Interviewer: The target is an ATP-binding sugar transporter, possibly just one domain of it: MPLPLKKAVDSLFNRCGTIGNYQGRGVLFLLIEPDEVVGVGFVKAHTDTHFMKIRMSDAPDLAVGDTIETDAVTYRVHKEPVKDIHNLVWSVDVLCN
The starting binder is a nanobody of 120 residues: QVQLQESGGGLVQAGGSLRLSCAASGSISSSDNLGWYRQAPGKQRELVAAIFPSGTLGYANSVKGRFTISRDNAANTVYLQMNSLKPEDTAVYYCNVASYSGRRTYDNYWGQGTQVTVSS

Backbone model:
């Protein structure tokens, strides 16, 4: 695994990440909004669904049904988390309550 | 194993600053998260700031730009510098060490807390 890639991931999460509580431990995540659907005939029916990036070092055992709690909302892992090709970052579909 | 003692809380006017300290005794692993949580009356305890093993820092959105977490390894102490305080920051603040013990299990060590009260 290239050493500069891990440092780049850590730098991105340090600069842009938000903290959440995962099973009593802090994690950094990035909340990635999909392209907004615009138009009179379209309803934003998916307002509770979000795309999230989480460092694998923060949550090595991340699984469907796990929660990430913040001061504003709690996110729940909706689908099986997907690893990136370098095994550094989870890509996760989450629901808000 | 680890004992934590917070200090530095008190009463402060809105817009003011406080610095919280958390003295640790005992062993902290290099793989542990260090953090500050807070709990306001009638609310759940929430994570405010953390230092991760990689050295990265994390903050709740409600405190970004106002709070700074840091540590002094020689003094075995974690700090929370709180600037531009608001009445919404009123809470008991807890220092935390969180360890991953395997099998999806995390062990948490907590201090007794220090009260921060922000008057308008």
């Amino acid at each position: 695994m290239p050493l500069p890639l891990k440092k780049a991931v850590d730098s991105l999460f340090n600069r842009c990440g938000t903290i959440g509580n995962y099973q009593g431990r802090g994690v950094l995540f990035l909340l990635i909004e999909p392209d907004e659907v615009v138009g009179v005939g379209f309803v934003k029916a998916h307002t509770d669904t979000h795309f999230m990036k989480i460092r694998m070092s923060d949550a090595p055992d991340l699984a469907v049904g796990d929660t990430i709690e913040t001061d504003a909302v709690t996110y729940r892992v909706h689908k099986e988390p997907v690893k990136d090709i370098h095994n550094l970052v989870w890509s996760v579909d989450v629901l808000c309550n | 194993q680890v004992q934590l003692q917070e200090s530095g809380g008190g009463l402060v006017q809105a817009g003011g600053s406080l610095r919280l300290s958390c003295a640790a005794s005992g062993s902290i692993s290099s793989s542990d998260n260090l953090g500050w949580y807070r709990q306001a009356p009638g609310k759940q305890r929430e994570l405010v700031a953390a230092i991760f093993p990689s050295g990265t820092l994390g903050y709740a959105n409600s405190v970004k730009g106002r709070f700074t977490i840091s540590r002094d390894n020689a003094a075995n102490t974690v700090y929370l510098q709180m600037n531009s305080l608001k009445p919404e920051d009123t809470a008991v603040y807890y220092c935390n060490v969180a360890s991953y013990s395997g099998r999806r299990t995390y062990d948490n060590y907590w201090g007794q807390g220090t009260q921060v009260t922000v008057s308008s």
How does it sit on the target?

Designer: Everything we discuss here, structures and outcomes alike, is computed; nothing has been measured at the bench. Residues are numbered straight along each chain. In the model, the nanobody lies against the target's strand from Ile19 to Leu28, with Arg55 and the loop at Pro60 and Asp61 nearby. From the binder's CDR1, Asn33 hydrogen-bonds to the target's Arg25 and the backbone of Gly26. In CDR2, Phe52 covers a greasy patch around Ile19, Val27 and Leu28, while Ser54 and Thr56 hydrogen-bond to Arg55. In CDR3, Tyr106 lies on Tyr22, Gln23 and Arg25, and Tyr100 and Arg104 reach Asp61.

Interviewer: That is the first parent sequence, then. Does p.Phe52His + p.Tyr59His make the binder bind the target better?

Designer: No, it is predicted to bind much worse, so the parent sequence stays. Phe52 packs against the target's Ile19, Gly26, Val27, Leu28 and Asp58; Tyr59 only grazes Ile19. With both histidines, the model finds no placement it can trust, so there are no new contacts to read. Histidine is more polar than phenylalanine, which probably suits the greasy patch poorly, but the two substitutions aren't separated.

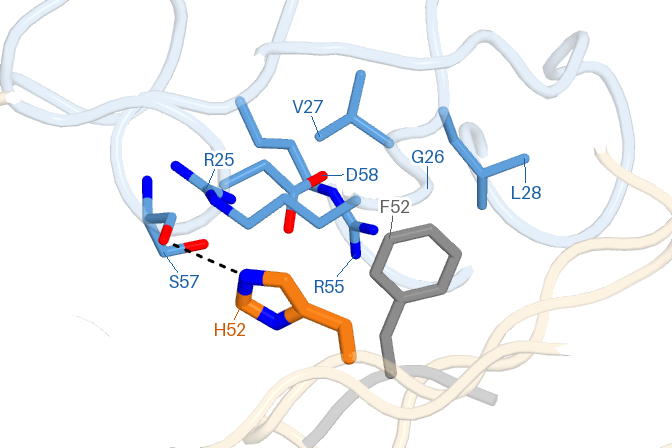
p.Phe52His, with the old side chain in gray, the new one in orange, and the target's Arg25, Gly26, Val27, Leu28, Arg55, Ser57 and Asp58 in blue. Each close-up shows one of several predicted models, with close polar atoms joined by dashes; only those that persist from model to model count as bonds in the text.

Interviewer: What is p.Asn33Leu + p.Thr56Ile likely to do to binding?

Designer: Likely diminish it, by prediction, so neither is kept. Asn33 holds the target's Arg25 and the Gly26 backbone, while Thr56 touches Asp10 and Asn14 and hydrogen-bonds to Arg55. The double variant has no dependable pose. A plausible reason is that both replacements are greasy and face mostly polar or charged target residues. The blame can't be divided between them.

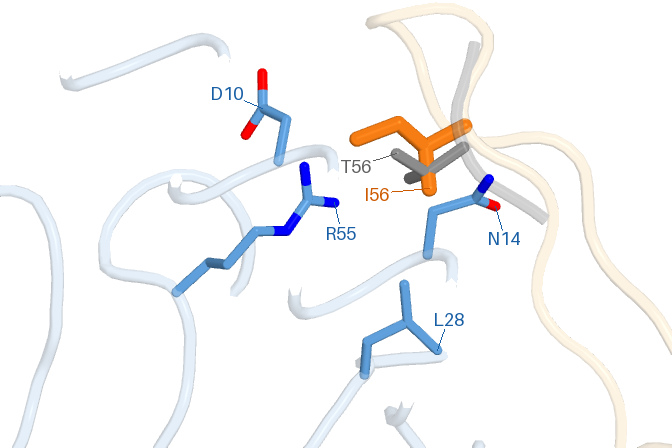
p.Thr56Ile beside the target's Asp10, Asn14, Leu28 and Arg55.

Interviewer: Does the p.Ser54Phe + p.Tyr106Ser variant retain less affinity for the target than the parent sequence?

Designer: Yes, much less is predicted, and the parent sequence is unchanged. Ser54 gives a hydrogen bond to the target's Arg55, and Tyr106 spreads over Tyr22, Gln23 and Arg25. Again the variant's position is too uncertain to interpret. Serine is probably too small to replace the tyrosine's broad contact, though the phenylalanine at 54 may do harm too.

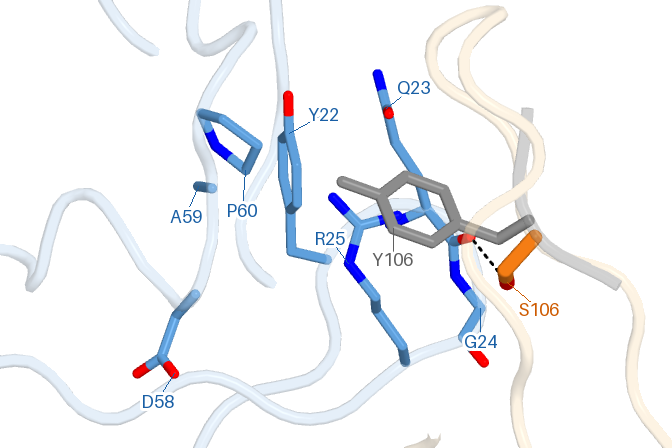
p.Tyr106Ser near the target's Tyr22, Gln23, Gly24, Arg25, Asp58, Ala59 and Pro60.

Interviewer: Next round: does p.Thr56Asp, on its own, make the binder bind better?

Designer: No, predicted binding stays about the same, and it isn't carried forward. Thr56's hydrogen bond to the target's Arg55 becomes a salt bridge from Asp56, and packing on Asn14 remains. But Asp56 also sits near Asp10, which has the same charge, so attraction and repulsion may roughly cancel. Elsewhere, Tyr37 picks up Asn21, while Arg104 loses its salt bridge to Asp66.

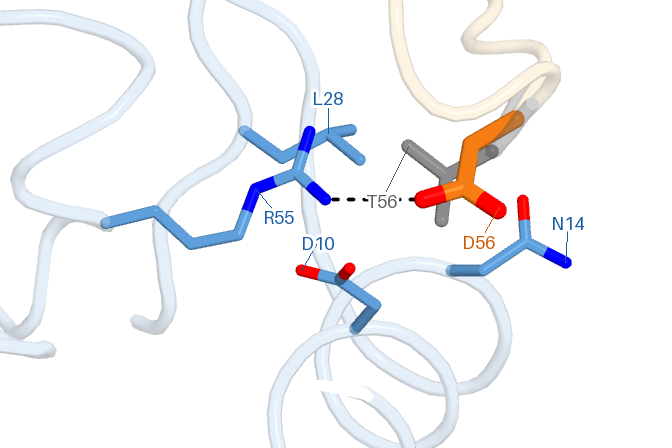
p.Thr56Asp with the target's Asp10, Asn14, Leu28 and Arg55.

Interviewer: What is p.Ser54Thr + p.Asn108Ile likely to do?

Designer: Likely enhance binding, according to the model, so both substitutions enter the parent sequence. Thr54 only brushes the target's Asp10 and Arg55, without Ser54's hydrogen bond. Asn108 merely grazes Gly24, whereas Ile108 packs against it. Tyr37 now hydrogen-bonds to Asn21 and the Arg25 backbone, though Asn33 loses its bond to Arg25. The extra greasy contact at 108 may help, but the pair is tested only together.

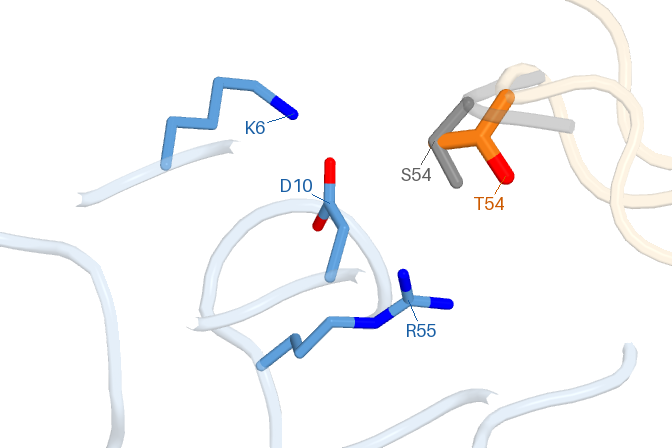
p.Ser54Thr near the target's Lys6, Asp10 and Arg55.

Interviewer: Against that new parent, does the p.Gly58Tyr variant retain less affinity?

Designer: Yes, far less is predicted, so glycine stays. Gly58, in CDR2, just touches the target's Ile19. With tyrosine there, the model no longer settles on a pose. The likely problem is size: a large ring goes where there was no side chain at all.

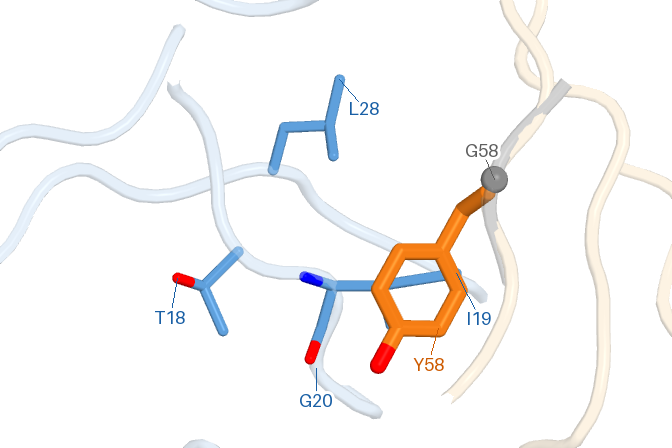
p.Gly58Tyr, laid onto the earlier design's pose, with the target's Thr18, Ile19, Gly20 and Leu28.

Interviewer: And p.Thr56Met + p.Gly58Asp: does that pair make the binder bind better?

Designer: No, it is predicted to bind much worse, and the parent sequence stands. In this parent, Thr56 hydrogen-bonds to and packs on the target's Asn14, and Gly58 still skims Ile19. The changed loop has no reliable placement. Asp58 again puts a side chain where glycine has none, which may be the trouble, but Met56 could share the blame.

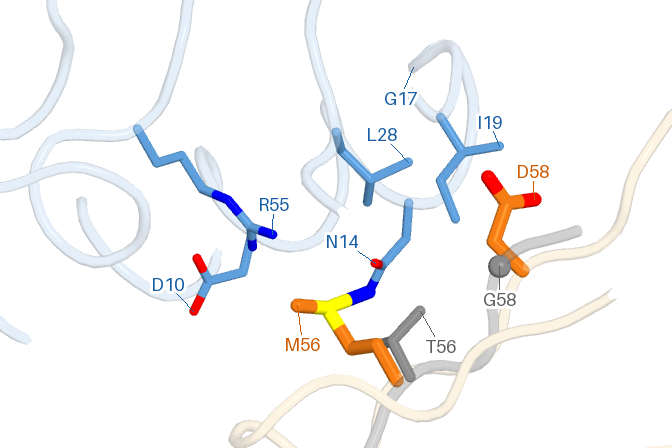
p.Thr56Met + p.Gly58Asp around the target's Asp10, Asn14, Gly17, Ile19, Leu28 and Arg55.

Interviewer: Moving to CDR3, what is p.Ala98Trp likely to do?

Designer: Likely diminish binding, and heavily, by prediction; alanine is retained. Ala98 packs on the target's Arg25, and Trp98 covers both Gly24 and Arg25. Tyr100 and Arg104 also gain contacts with the Pro60 and Asp61 loop, yet Tyr106 loses Arg25. The bulky tryptophan may be crowding Tyr106 out, but the contacts alone don't account for so large a drop.

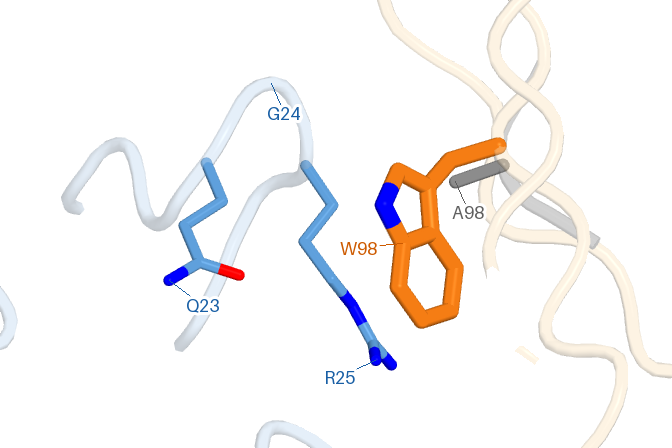
p.Ala98Trp against the target's Gln23, Gly24 and Arg25.

Interviewer: Does the triple variant p.Thr56Asp + p.Tyr100Pro + p.Arg104Gly retain less affinity than the parent sequence?

Designer: No, it is predicted to hold more, and all three substitutions are carried forward. Asp56 keeps the hydrogen bond and packing that Thr56 has with the target's Asn14. Tyr100 barely meets Pro60, and Pro100 has no lasting contact. Arg104 packs on Asp61, while Gly104 only skims Pro60 and Asp61. Contacts at the interface therefore shrink, if anything, and don't explain the gain. Nor can it be pinned on one of the three.

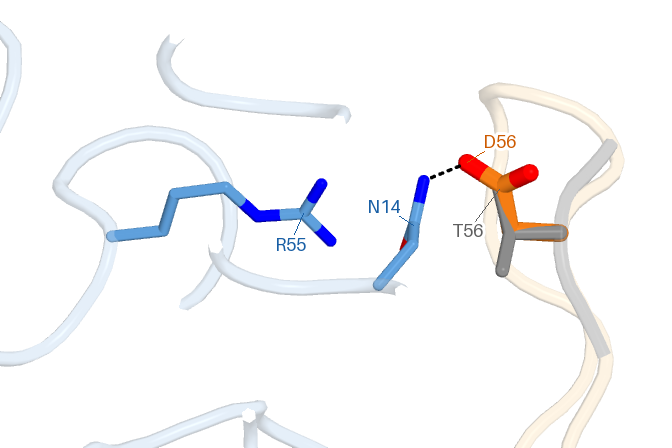
p.Thr56Asp, from the triple variant, with the target's Asn14 and Arg55.

Interviewer: What if two positions go back? Does p.Asp56Thr + p.Ile108Asn make the binder bind better?

Designer: No, much worse binding is predicted, so Asp56 and Ile108 remain. Asp56 is engaging the target's Asn14, and Ile108 is packing on Gly24. Once both are reversed, the pose becomes unreliable. Losing the greasy side chain at 108 may hurt, as may losing the acid at 56; this round can't tell which matters more.

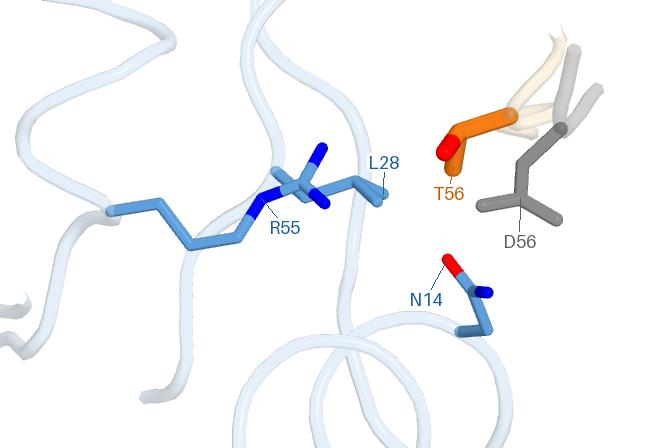
p.Asp56Thr near the target's Asn14, Leu28 and Arg55.

Interviewer: What is p.Phe52Leu likely to do to binding?

Designer: Likely enhance it, the model says, and since this is a single substitution, the gain belongs to it. Leu52 joins the parent sequence. Phe52 touches the target's Ile19, Gly26, Val27, Leu28 and Asp58; Leu52 packs only on Leu28. In exchange, Asn33 hydrogen-bonds to the Gly26 backbone, Leu47 reaches Gly20 and Ala50 reaches Ile19. Perhaps a smaller side chain that is still greasy lets its neighbors settle closer.

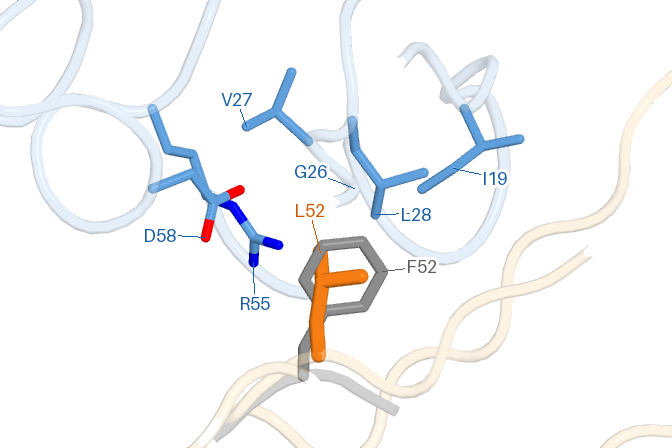
p.Phe52Leu at the target's Ile19, Gly26, Val27, Leu28, Arg55 and Asp58.

Interviewer: With Leu52 in place, does the p.Gly58Phe variant retain less affinity than the parent?

Designer: Yes, far less by prediction, and Gly58 stays. The glycine still just grazes the target's Ile19, and phenylalanine leaves the model without a trustworthy pose. As with tyrosine here, bulk is the likely obstacle.

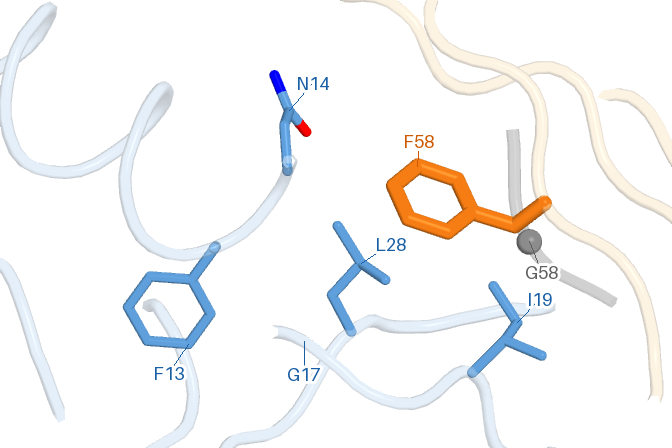
p.Gly58Phe with the target's Phe13, Asn14, Gly17, Ile19 and Leu28.

Interviewer: Does p.Asn33Thr make the binder bind better?

Designer: No, predicted binding stays about the same, so the parent sequence keeps Asn33. The asparagine packs on the target's Arg25 and hydrogen-bonds to the Gly26 backbone. Thr33 gives up that bond but packs on both residues. The added packing may make up for the lost bond.

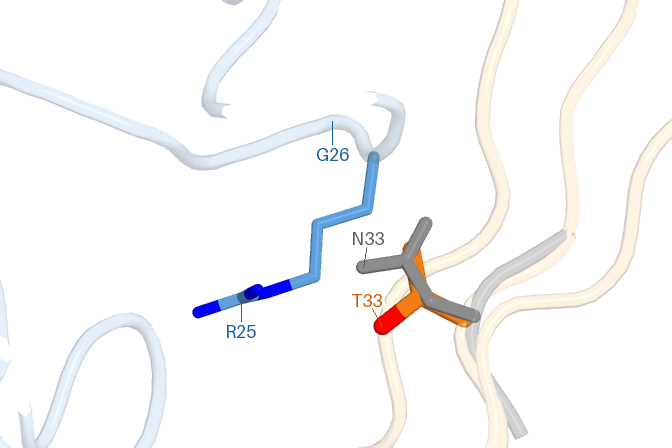
p.Asn33Thr beside the target's Arg25 and Gly26.

Interviewer: What is p.Leu52Gln likely to do?

Designer: Likely diminish binding, by prediction, so leucine holds its place. Gln52 still packs on the target's Leu28 and even adds a hydrogen bond to the Gly26 backbone. A polar side chain probably pays a price for being buried on a greasy patch, one that the new bond doesn't cover.

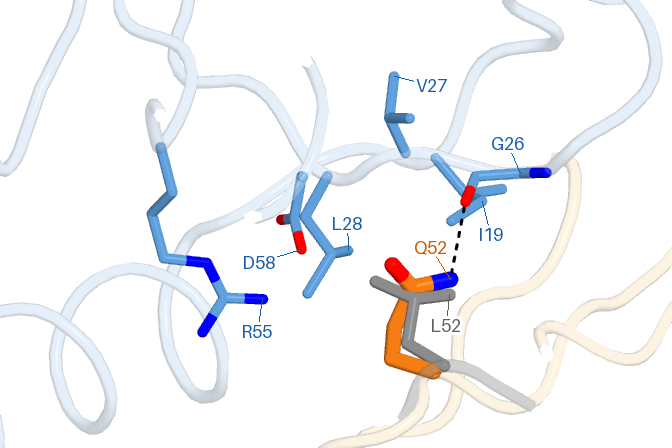
p.Leu52Gln near the target's Ile19, Gly26, Val27, Leu28, Arg55 and Asp58.

Interviewer: Does the p.Asn33Glu + p.Gly104Glu variant retain less affinity than the parent sequence?

Designer: Yes, much less is predicted, and neither is kept. Asn33 is holding the target's Arg25 and Gly26, and Gly104 lightly touches Pro60 and Asp61. The double variant has no dependable pose. Glu104 would bring negative charge toward Asp61, a possible source of repulsion, but the effect of Glu33 isn't isolated.

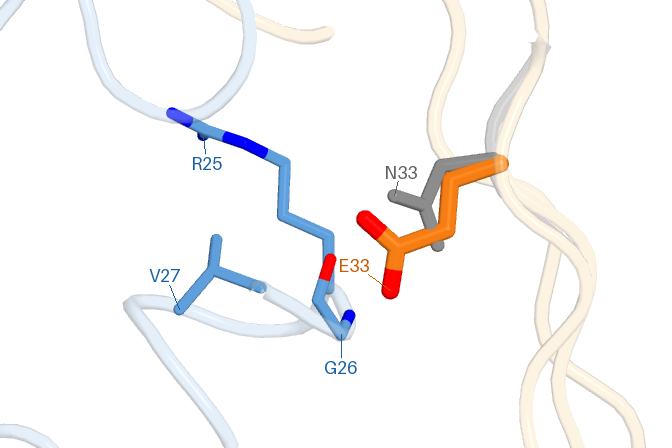
p.Asn33Glu, laid onto the earlier design's pose, with the target's Arg25, Gly26 and Val27.

Interviewer: And p.Ala50Pro + p.Tyr106Trp + p.Ile108Val: does this make the binder bind better?

Designer: No, it is predicted to bind worse, and the parent sequence stays as it is. Pro50 keeps Ala50's contact with the target's Ile19 and adds Gly26. Trp106 still packs on Arg25, as Tyr106 does, and Val108 grazes Gln23 and Gly24 just as Ile108 does. What disappears is Ser62's pair of hydrogen bonds to Asp71, which may contribute. No single substitution can be blamed.

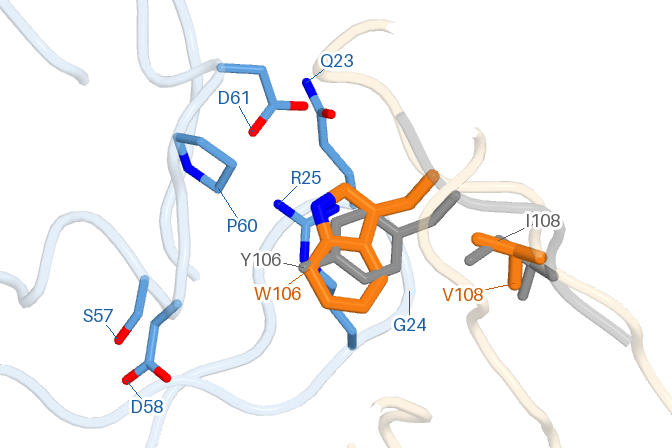
p.Tyr106Trp + p.Ile108Val around the target's Gln23, Gly24, Arg25, Ser57, Asp58, Pro60 and Asp61.

Interviewer: Which design stands at the end?

Designer: The parent sequence that gained Leu52. It is predicted to bind far better than the starting design, and it carries p.Phe52Leu + p.Ser54Thr + p.Thr56Asp + p.Tyr100Pro + p.Arg104Gly + p.Asn108Ile: QVQLQESGGGLVQAGGSLRLSCAASGSISSSDNLGWYRQAPGKQRELVAAILPTGDLGYANSVKGRFTISRDNAANTVYLQMNSLKPEDTAVYYCNVASPSGRGTYDIYWGQGTQVTVSS

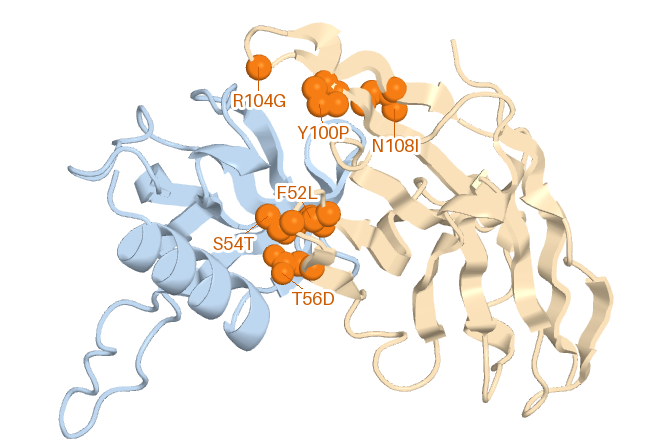
The whole final complex, target in pale blue and binder in pale orange, with the side chains that differ from the start shown as orange spheres.

Interviewer: So what does this target want from a binder?

Designer: The predictions favor a compact, greasy side chain at 52, against the target's Leu28: leucine beats both phenylalanine and glutamine in single swaps. They favor bare glycine at 58, where tyrosine and phenylalanine each fail alone. At 98, small alanine is preferred to tryptophan beside Arg25.

Position 33 suits a modest polar residue facing Arg25 and Gly26; asparagine and threonine are about equal, while leucine and glutamate fall only in combinations. Asp56 pairs with Arg55 and packs on Asn14 in the final model, but alone in the starting design it changes little. Ile108 appears useful against Gly24, and Tyr106 against Arg25, though both rest on combined substitutions.

Around these, Tyr37 holds Asn21 and the backbone of Gly24 and Arg25, Leu47 and Ala50 cover Ile19, Asn96 bonds to the Gly24 backbone, and Ser62 holds Asp71. What to avoid is bulk at 58 or 98, polarity at 52 and, more tentatively, added negative charge near Asp61.